# Nanobody substitutions against a translation elongation factor-like protein

Target, a translation elongation factor-like protein from Anaerolineaceae: MEGKKVGEVVHYYDRISVAVIDVRGALKIGDTVHFLGHGSDFQQSISSMQIENEPILQANLGDMIALKTIKPVKRGTTLYVITD

Starting nanobody binder, numbered sequentially: QVQLVESGGGLVQAGGSLRLACIASGRTLSSYGMAWFRQAPGKEREFVAAITARRRNTYYGESVKGRFTISRDNAKNTVYLQMNRLKPEDTAVYFCAAALYFPVDDPGDEGVDFWGQGTQVTVSS

Here is the predicted structure of the unmutated complex.
């Protein structure tokens, strides 16, 4: 599956299942994202996002966000938004 | 490369105050969250306080809330910890830390990119 690249994982907090994402393209609540690379290949919906520990509804280029994931991801894993 | 250098530690009587400073060099850390951690002998390093990069939101460990204040001066590439009403249990080595994100839900040290060498704070009864 292909989509538009929207970010890269820069760290993962495994105790709270949170990936820190350097955002390179638009993301919003309800988007389906594909985590790909470094052993990851899975999709999930975005149900929550935070910037500086505050909830947000969308993120844009240059934002550093926290995103809860259904599986662990490694630094360097790429995020794609799947459009359909 | 980045260096974080703490200062302001020392010996103080219970009820007293100290102000720690952490100066970063090698690069500007204005895009980083900054934090203080501490470690007493024989204990795990524990979170003390954090301040976010852009919004400057502050977060505190429960044992220091109301007594300590974290602040930052990005023009001086410096973060501070004002410590008031000090108690003997505050005795520890205090470390400055930088990370791209410090989660309030899990204020541990696993995401820290840069550490200082630490400064000793000793509170006598």
């Amino acid at each position: 599956m292909e989509g538009k690249k929207v970010g890269e994982v820069v760290h993962y907090y495994d105790r709270i299942s949170v990936a820190v994402i350097d955002v390179r393209g638009a993301l919003k609540i309800g988007d389906t994202v594909h985590f790909l690379g470094h052993g990851s290949d899975f999709q999930q919906s975005i149900s929550s996002m935070q910037i500086e520990n505050e909830p947000i509804l969308q993120a844009n280029l240059g934002d550093m966000i926290a995103l809860k994931t259904i599986k662990p991801v490694k630094r360097g894993t790429t995020l794609y938004v799947i459009t359909d | 490369q980045v260096q974080l250098v703490e200062s302001g530690g020392g010996l103080v009587q219970a009820g007293g105050s100290l102000r720690l400073a952490c100066i970063a060099s090698g690069r500007t850390l204005s895009s980083y969250g900054m934090a203080w951690f501490r470690q007493a002998p024989g204990k795990e390093r524990e979170f003390v306080a954090a301040i976010t990069a852009r919004r400057r939101n502050t977060y505190y460990g429960e044992s220091v809330k109301g007594r300590f204040t974290i602040s930052r001066d990005n023009a001086k590439n410096t973060v501070y910890l004002q410590m008031n009403r000090l108690k003997p249990e505050d005795t520890a080595v205090y470390f400055c830390a930088a990370a791209l994100y410090f989660p309030v839900d899990d204020p541990g040290d696993e995401g820290v990119d840069f550490w200082g060498q630490g400064t000793q704070v000793t509170v006598s009864s």

Every structure and effect described here is computed, and none has been confirmed by experiment.

## The centre of CDR3

Trial 1 introduces Pro103→Phe and Asp105→Glu into the starting binder, which is the current lead. Both original residues rest against target Ile16, and Pro103 also meets target Tyr13. Relative to the current lead, the pair weakens the predicted association. No reliable pose emerges, but larger side chains may crowd this patch, and losing proline may loosen the loop.

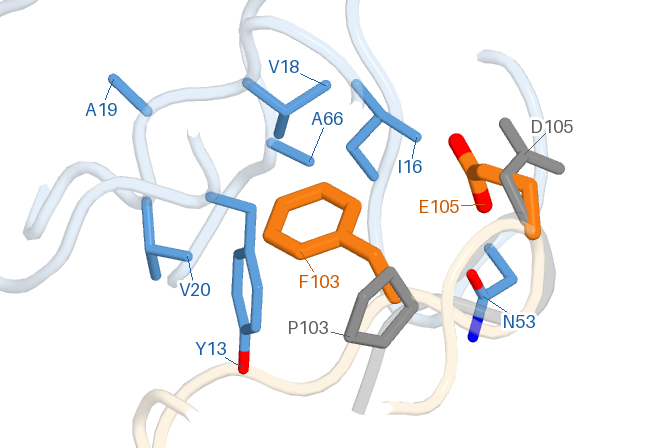
Pro103→Phe and Asp105→Glu, overlaid on the earlier pose near target Tyr13 and Ile16, with old side chains gray, new ones orange and target residues blue. Only one of the repeated predictions is pictured each time, with dashes for its possible hydrogen bonds; the discussion ignores those that don't recur across predictions.

Trial 2 combines Tyr101→Asp and Phe102→Tyr. Binder Tyr101 lies against target Val20, Glu52, Asn53 and Ala66 and hydrogen-bonds to target Tyr13 and Asn53, while the Phe102 backbone also bonds to that asparagine. The binder bearing both is predicted to underperform the current lead. Its placement is uncertain, though a short carboxylate seems ill suited to a partly nonpolar site beside a glutamate.

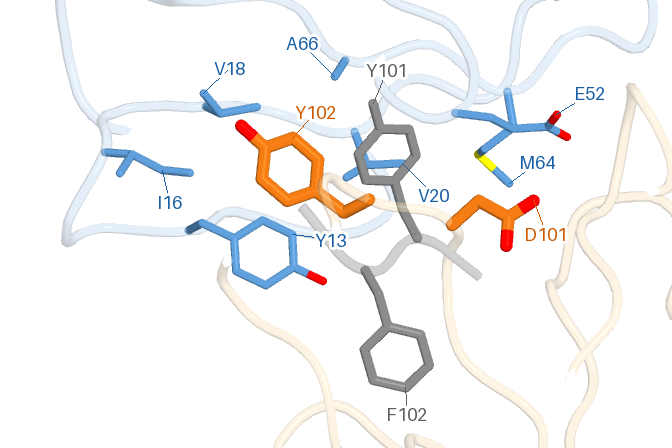
Tyr101→Asp and Phe102→Tyr near target Tyr13, Val20, Glu52 and Ala66.

Trial 3 pairs Tyr101→Asn with Arg55→Lys in CDR2, where the arginine contacts target Glu52 and Glu54. Due to these substitutions, the modelled interaction is undermined, and no dependable pose results. Lysine keeps the charge whereas asparagine gives up the ring, so position 101 is the likelier cause.

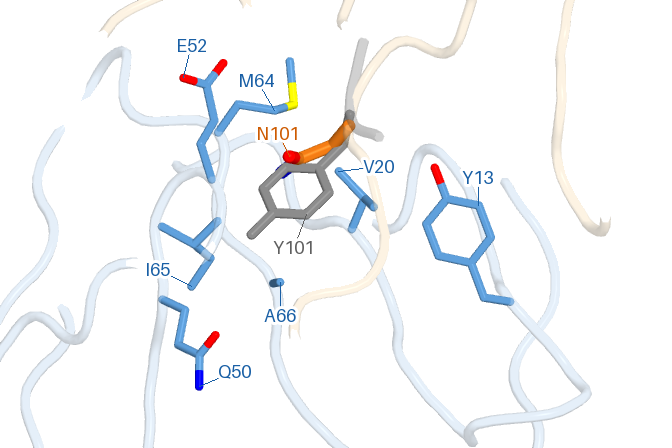
Tyr101→Asn near target Tyr13, Val20, Glu52 and Ala66.

## The CDR2 and CDR1 flanks

Trial 4 tests Ala53→Arg at a CDR2 residue that only grazes target Glu52. Should it be adopted, the target is expected to be held more weakly. The complex is poorly defined; despite the nearby acid, there may be no room for so long a side chain.

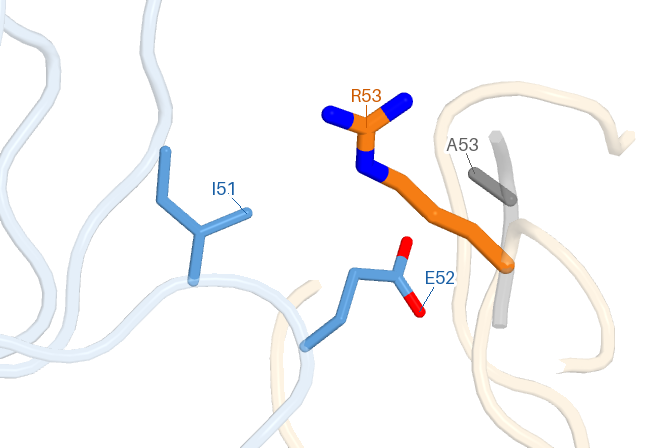
Ala53→Arg near target Ile51 and Glu52.

Trial 5 tests Ser31→Arg at a CDR1 residue with no lasting target contact. The computed interface is likely better than that of the current lead, and the substitution is carried forward. Arg31 forms a salt bridge with target Asp22, although binder Arg55 stops packing against target Glu54. The gain probably comes from reaching a charge too distant for serine.

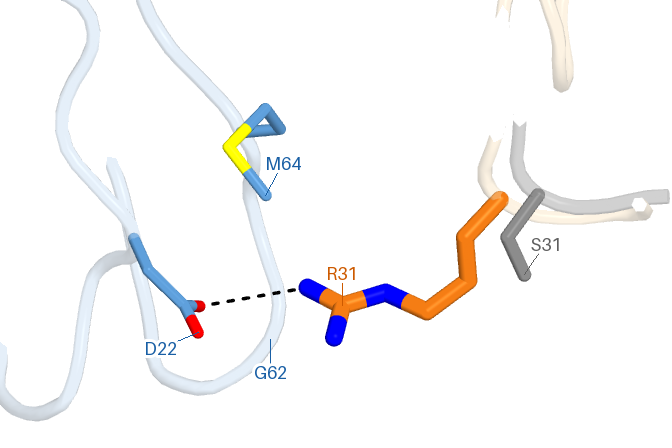
Ser31→Arg near target Asp22, Gly62 and Met64.

## Around target Glu52 and Asn53

Trial 6 makes Val104→Lys in CDR3, where valine packs against target Asn53 and bonds to it through the backbone. With this modification, predicted affinity holds roughly steady, and the current lead stays. Lysine preserves both contacts, while binder Tyr59 loses its hold on target Glu52 and Asn53. A main-chain bond needs no particular side chain, which may explain the tolerance.

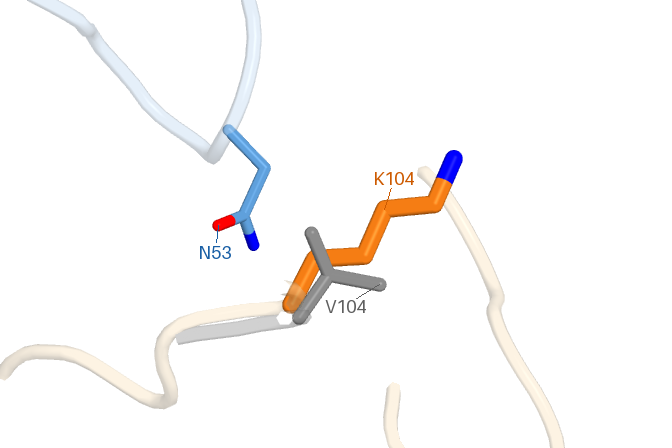
Val104→Lys beside target Asn53.

Trial 7 joins Val104→Lys with Pro103→Ser and Glu110→Asp. Binder Pro103 covers target Tyr13 and Ile16, and Glu110 lies against Tyr13 near the like-charged target Asp14. Relative to the current lead, the set weakens the modelled association. Lys104 keeps its contacts and binder Asp106 gains one with target Tyr13, but Ser103 loses target Ile16 and Asp110 merely brushes target His11 and Tyr13. Since lysine alone is neutral, this reduced packing is a plausible cause.

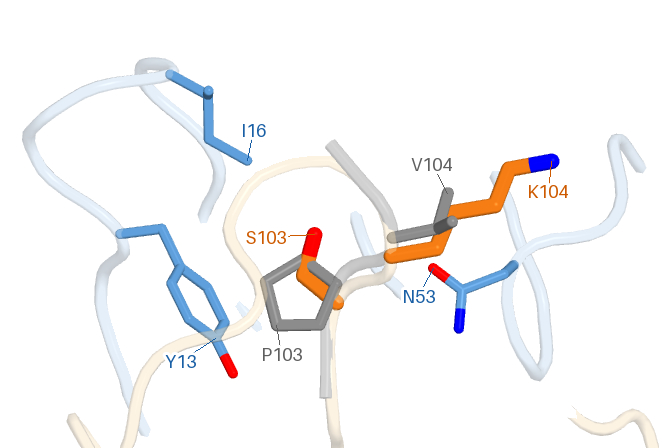
Pro103→Ser and Val104→Lys near target Tyr13, Ile16 and Asn53.

Trial 8 makes Thr52→Arg and Asn57→Thr in CDR2. Both original residues hydrogen-bond to target Glu52, with Asn57 reaching its backbone. The binder bearing this pair is predicted to fall far short of the current lead and finds no credible pose. These bonds probably require a fit that added positive charge cannot replace.

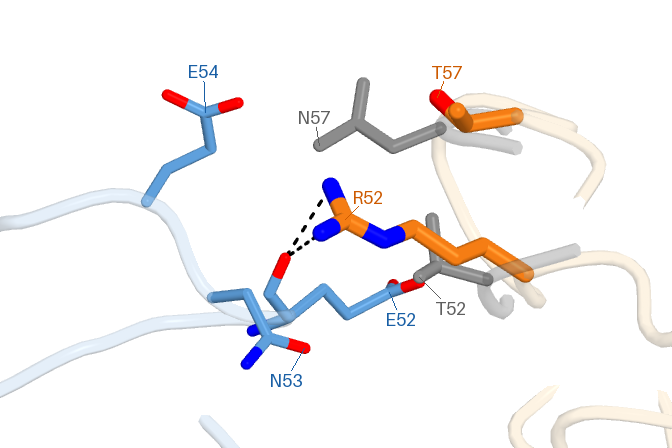
Thr52→Arg and Asn57→Thr near target Glu52, Asn53 and Glu54.

Trial 9 combines Arg54→Tyr, Tyr101→Phe and Asp106→Glu. Binder Arg54 bonds to target Glu52 and Gly62, Tyr101 to the backbone of target Asn53, and Asp106 forms a salt bridge with target Arg15. Due to the three changes, the predicted interaction is severely undermined, leaving no trustworthy pose. Losing the Tyr101 hydroxyl may matter, but so may either accompanying substitution.

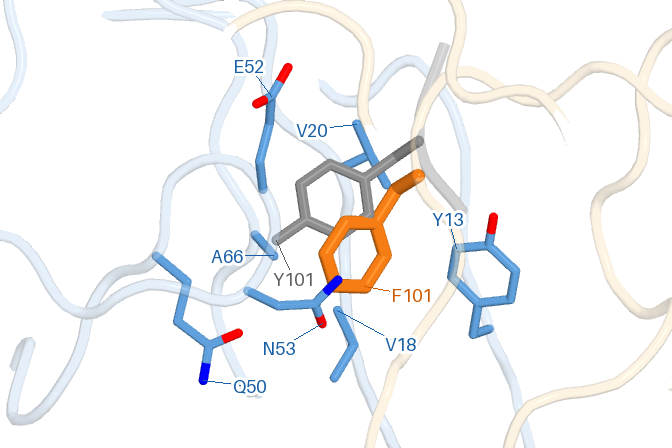
Tyr101→Phe near target Tyr13, Val20, Glu52 and Asn53.

Trial 10 pairs Tyr59→His in CDR2 with Asp113→Leu in CDR3. Binder Tyr59 bonds to the target Glu52 backbone and packs against target Asn53, while Asp113 skims target Arg75. Should both be adopted, the target is expected to be held more weakly. His59 scarcely reaches Asn53, and Leu113 makes no persistent contact. Binder Asn57 gains packing with target Glu54, and Tyr101 gains bonds to target Gln50 and Asn53, but these apparently cannot offset the shorter ring and the lost acid.

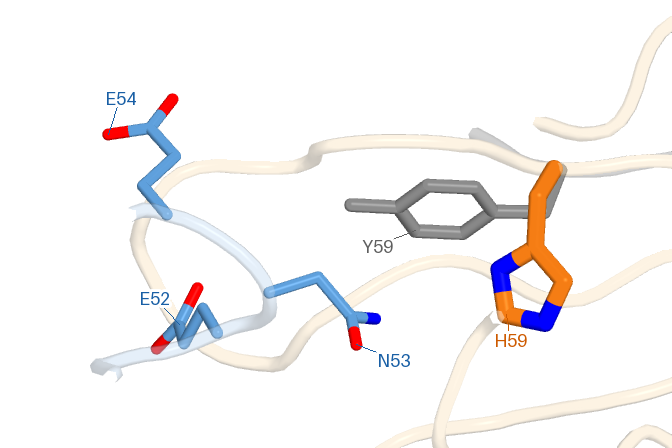
Tyr59→His near target Glu52, Asn53 and Glu54.

Trial 11 introduces Thr52→Tyr, Val104→Ser and Glu110→Met, whose original residues touch target Glu52, Asn53 and Tyr13, respectively. The computed interface is likely far worse than that of the current lead, and the binder has no settled placement. Bulk at binder position 52 is a suspect, as in trial 8, though neither trial isolates it.

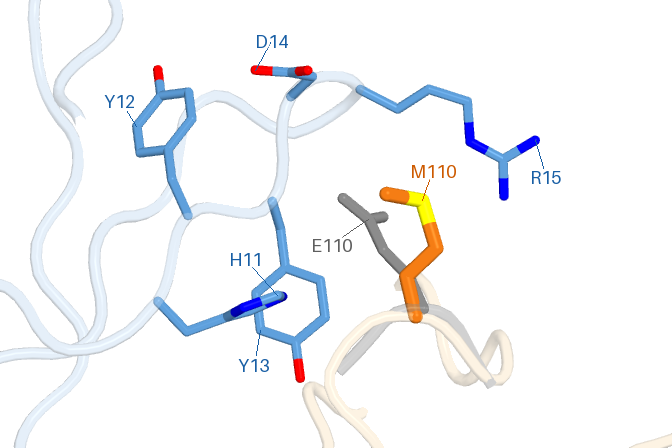
Glu110→Met near target His11, Tyr13 and Asp14.

## The target's strand face and its charged rim

Trial 12 makes Leu100→Met and Tyr101→Arg. Binder Leu100 packs against target Val10 and Met64, and Tyr101 covers the neighbouring Val20, Ile65 and Ala66. With these modifications, predicted affinity falls sharply and no convincing pose remains. Two flexible side chains, one of them charged, probably fit this nonpolar surface poorly.

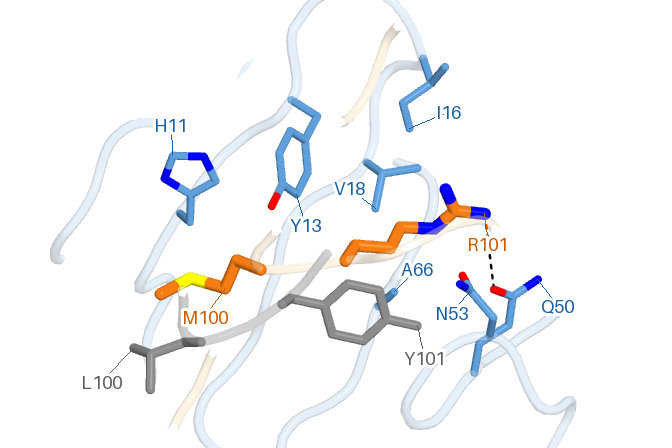
Leu100→Met and Tyr101→Arg near target His11, Tyr13, Asn53 and Ala66.

Trial 13 tests Leu100→Val alone at the contact with target Val10 and Met64. Relative to the current lead, it greatly weakens the predicted association. The pose is unresolved, but the shorter, β-branched valine may fail to span the patch, suggesting that hydrophobicity alone is insufficient.

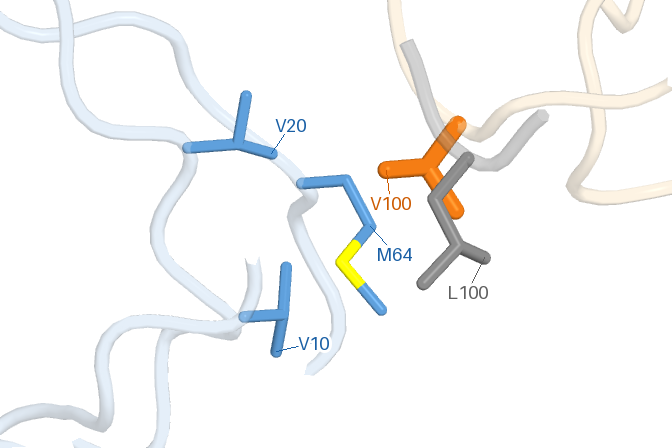
Leu100→Val near target Val10, Val20 and Met64.

Trial 14 combines Glu110→Asp and Asp113→Glu. Binder Glu110 rests on target Tyr13 close to target Asp14, and Asp113 only just reaches target Arg75. The binder bearing both is predicted to outperform the current lead and replaces it. Asp110 keeps the Tyr13 contact and hydrogen-bonds to target His11, Glu113 forms a salt bridge with Arg75, and binder Tyr101 loses its packing against target Asn53. Shortening one acid may ease repulsion while lengthening the other completes an ion pair. Glu110→Asp also occurs in the weaker trial 7 variant, so its own contribution is uncertain.

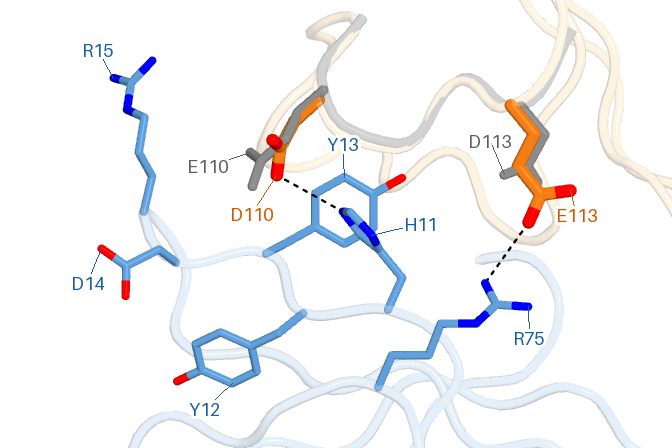
Glu110→Asp and Asp113→Glu near target His11, Tyr13, Asp14 and Arg75.

Trial 15 introduces Arg31→Tyr, Asn57→Tyr and Asp105→Asn. Binder Arg31 pairs with target Asp22, Asn57 bonds to target Glu52 and Glu54, and Asp105 touches target Ile16. Due to this set, the modelled interaction is badly undermined, with no reliable pose. Tyrosine cannot form the salt bridge at position 31 and may be too bulky at 57.

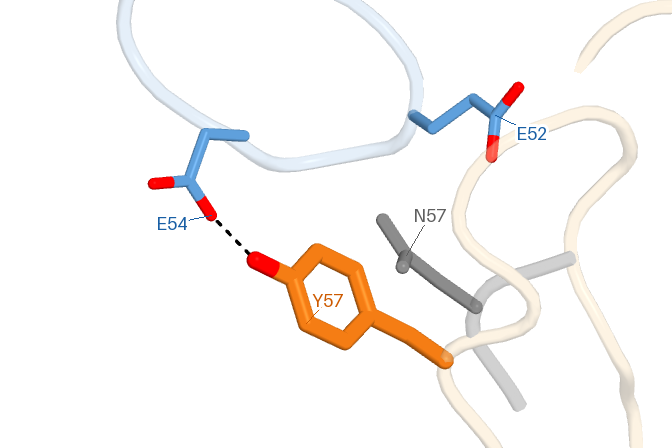
Asn57→Tyr near target Glu52 and Glu54.

Trial 16 combines Leu100→Tyr, Val104→Lys and Pro107→Thr. Binder Leu100 meets target Val10 and Met64, Val104 meets target Asn53, and Pro107 has no stable contact. Should all three be adopted, the target is expected to be held more tightly, so they are carried forward. Tyr100 and Lys104 keep the same partners, and Thr107 remains out of contact. Elsewhere, binder Tyr101 gains target Ile51 and Asp106 gains target Tyr13. A broad ring at position 100 may cover the patch better, but a change in loop shape could equally be responsible.

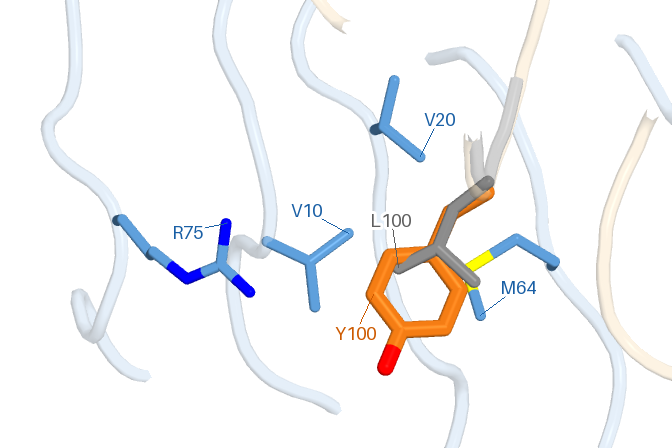
Leu100→Tyr near target Val10, Val20 and Met64.

## The assembled interface

The best design overall carries Ser31→Arg, Leu100→Tyr, Val104→Lys, Pro107→Thr, Glu110→Asp and Asp113→Glu. It is predicted to bind far better than the starting binder, with moderate confidence in the modelled interface.

Final binder: QVQLVESGGGLVQAGGSLRLACIASGRTLSRYGMAWFRQAPGKEREFVAAITARRRNTYYGESVKGRFTISRDNAKNTVYLQMNRLKPEDTAVYFCAAAYYFPKDDTGDDGVEFWGQGTQVTVSS

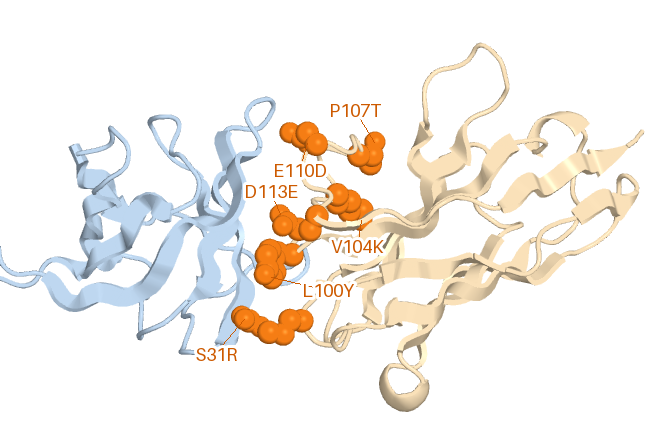
The whole final complex, with the target pale blue, the binder pale orange and side chains that differ from the start as orange spheres.

The predictions favor a CDR3 that covers the target's strands with large side chains: tyrosine or leucine at 100 against target Val10 and Met64, and tyrosine at 101 against target Val20, Ile65 and Ala66. Binder Pro103 and Asp105 cover target Ile16, while the backbone at 102 and 104 holds target Asn53, with valine or lysine acceptable at 104. In CDR2, compact polar residues at 52 and 57 and the backbones of Arg54 and Arg55 hold target Glu52.

Around this core, the models favor complementary charges with sufficient reach: binder Arg31 to target Asp22, Arg55 to Glu54, Asp106 to Arg15 and Glu113 to Arg75. They disfavor valine at binder position 100 and arginine at 53. On the weaker evidence of combined substitutions, they also advise against replacing Tyr101 or Pro103 and against bulky residues at binder positions 52 and 57.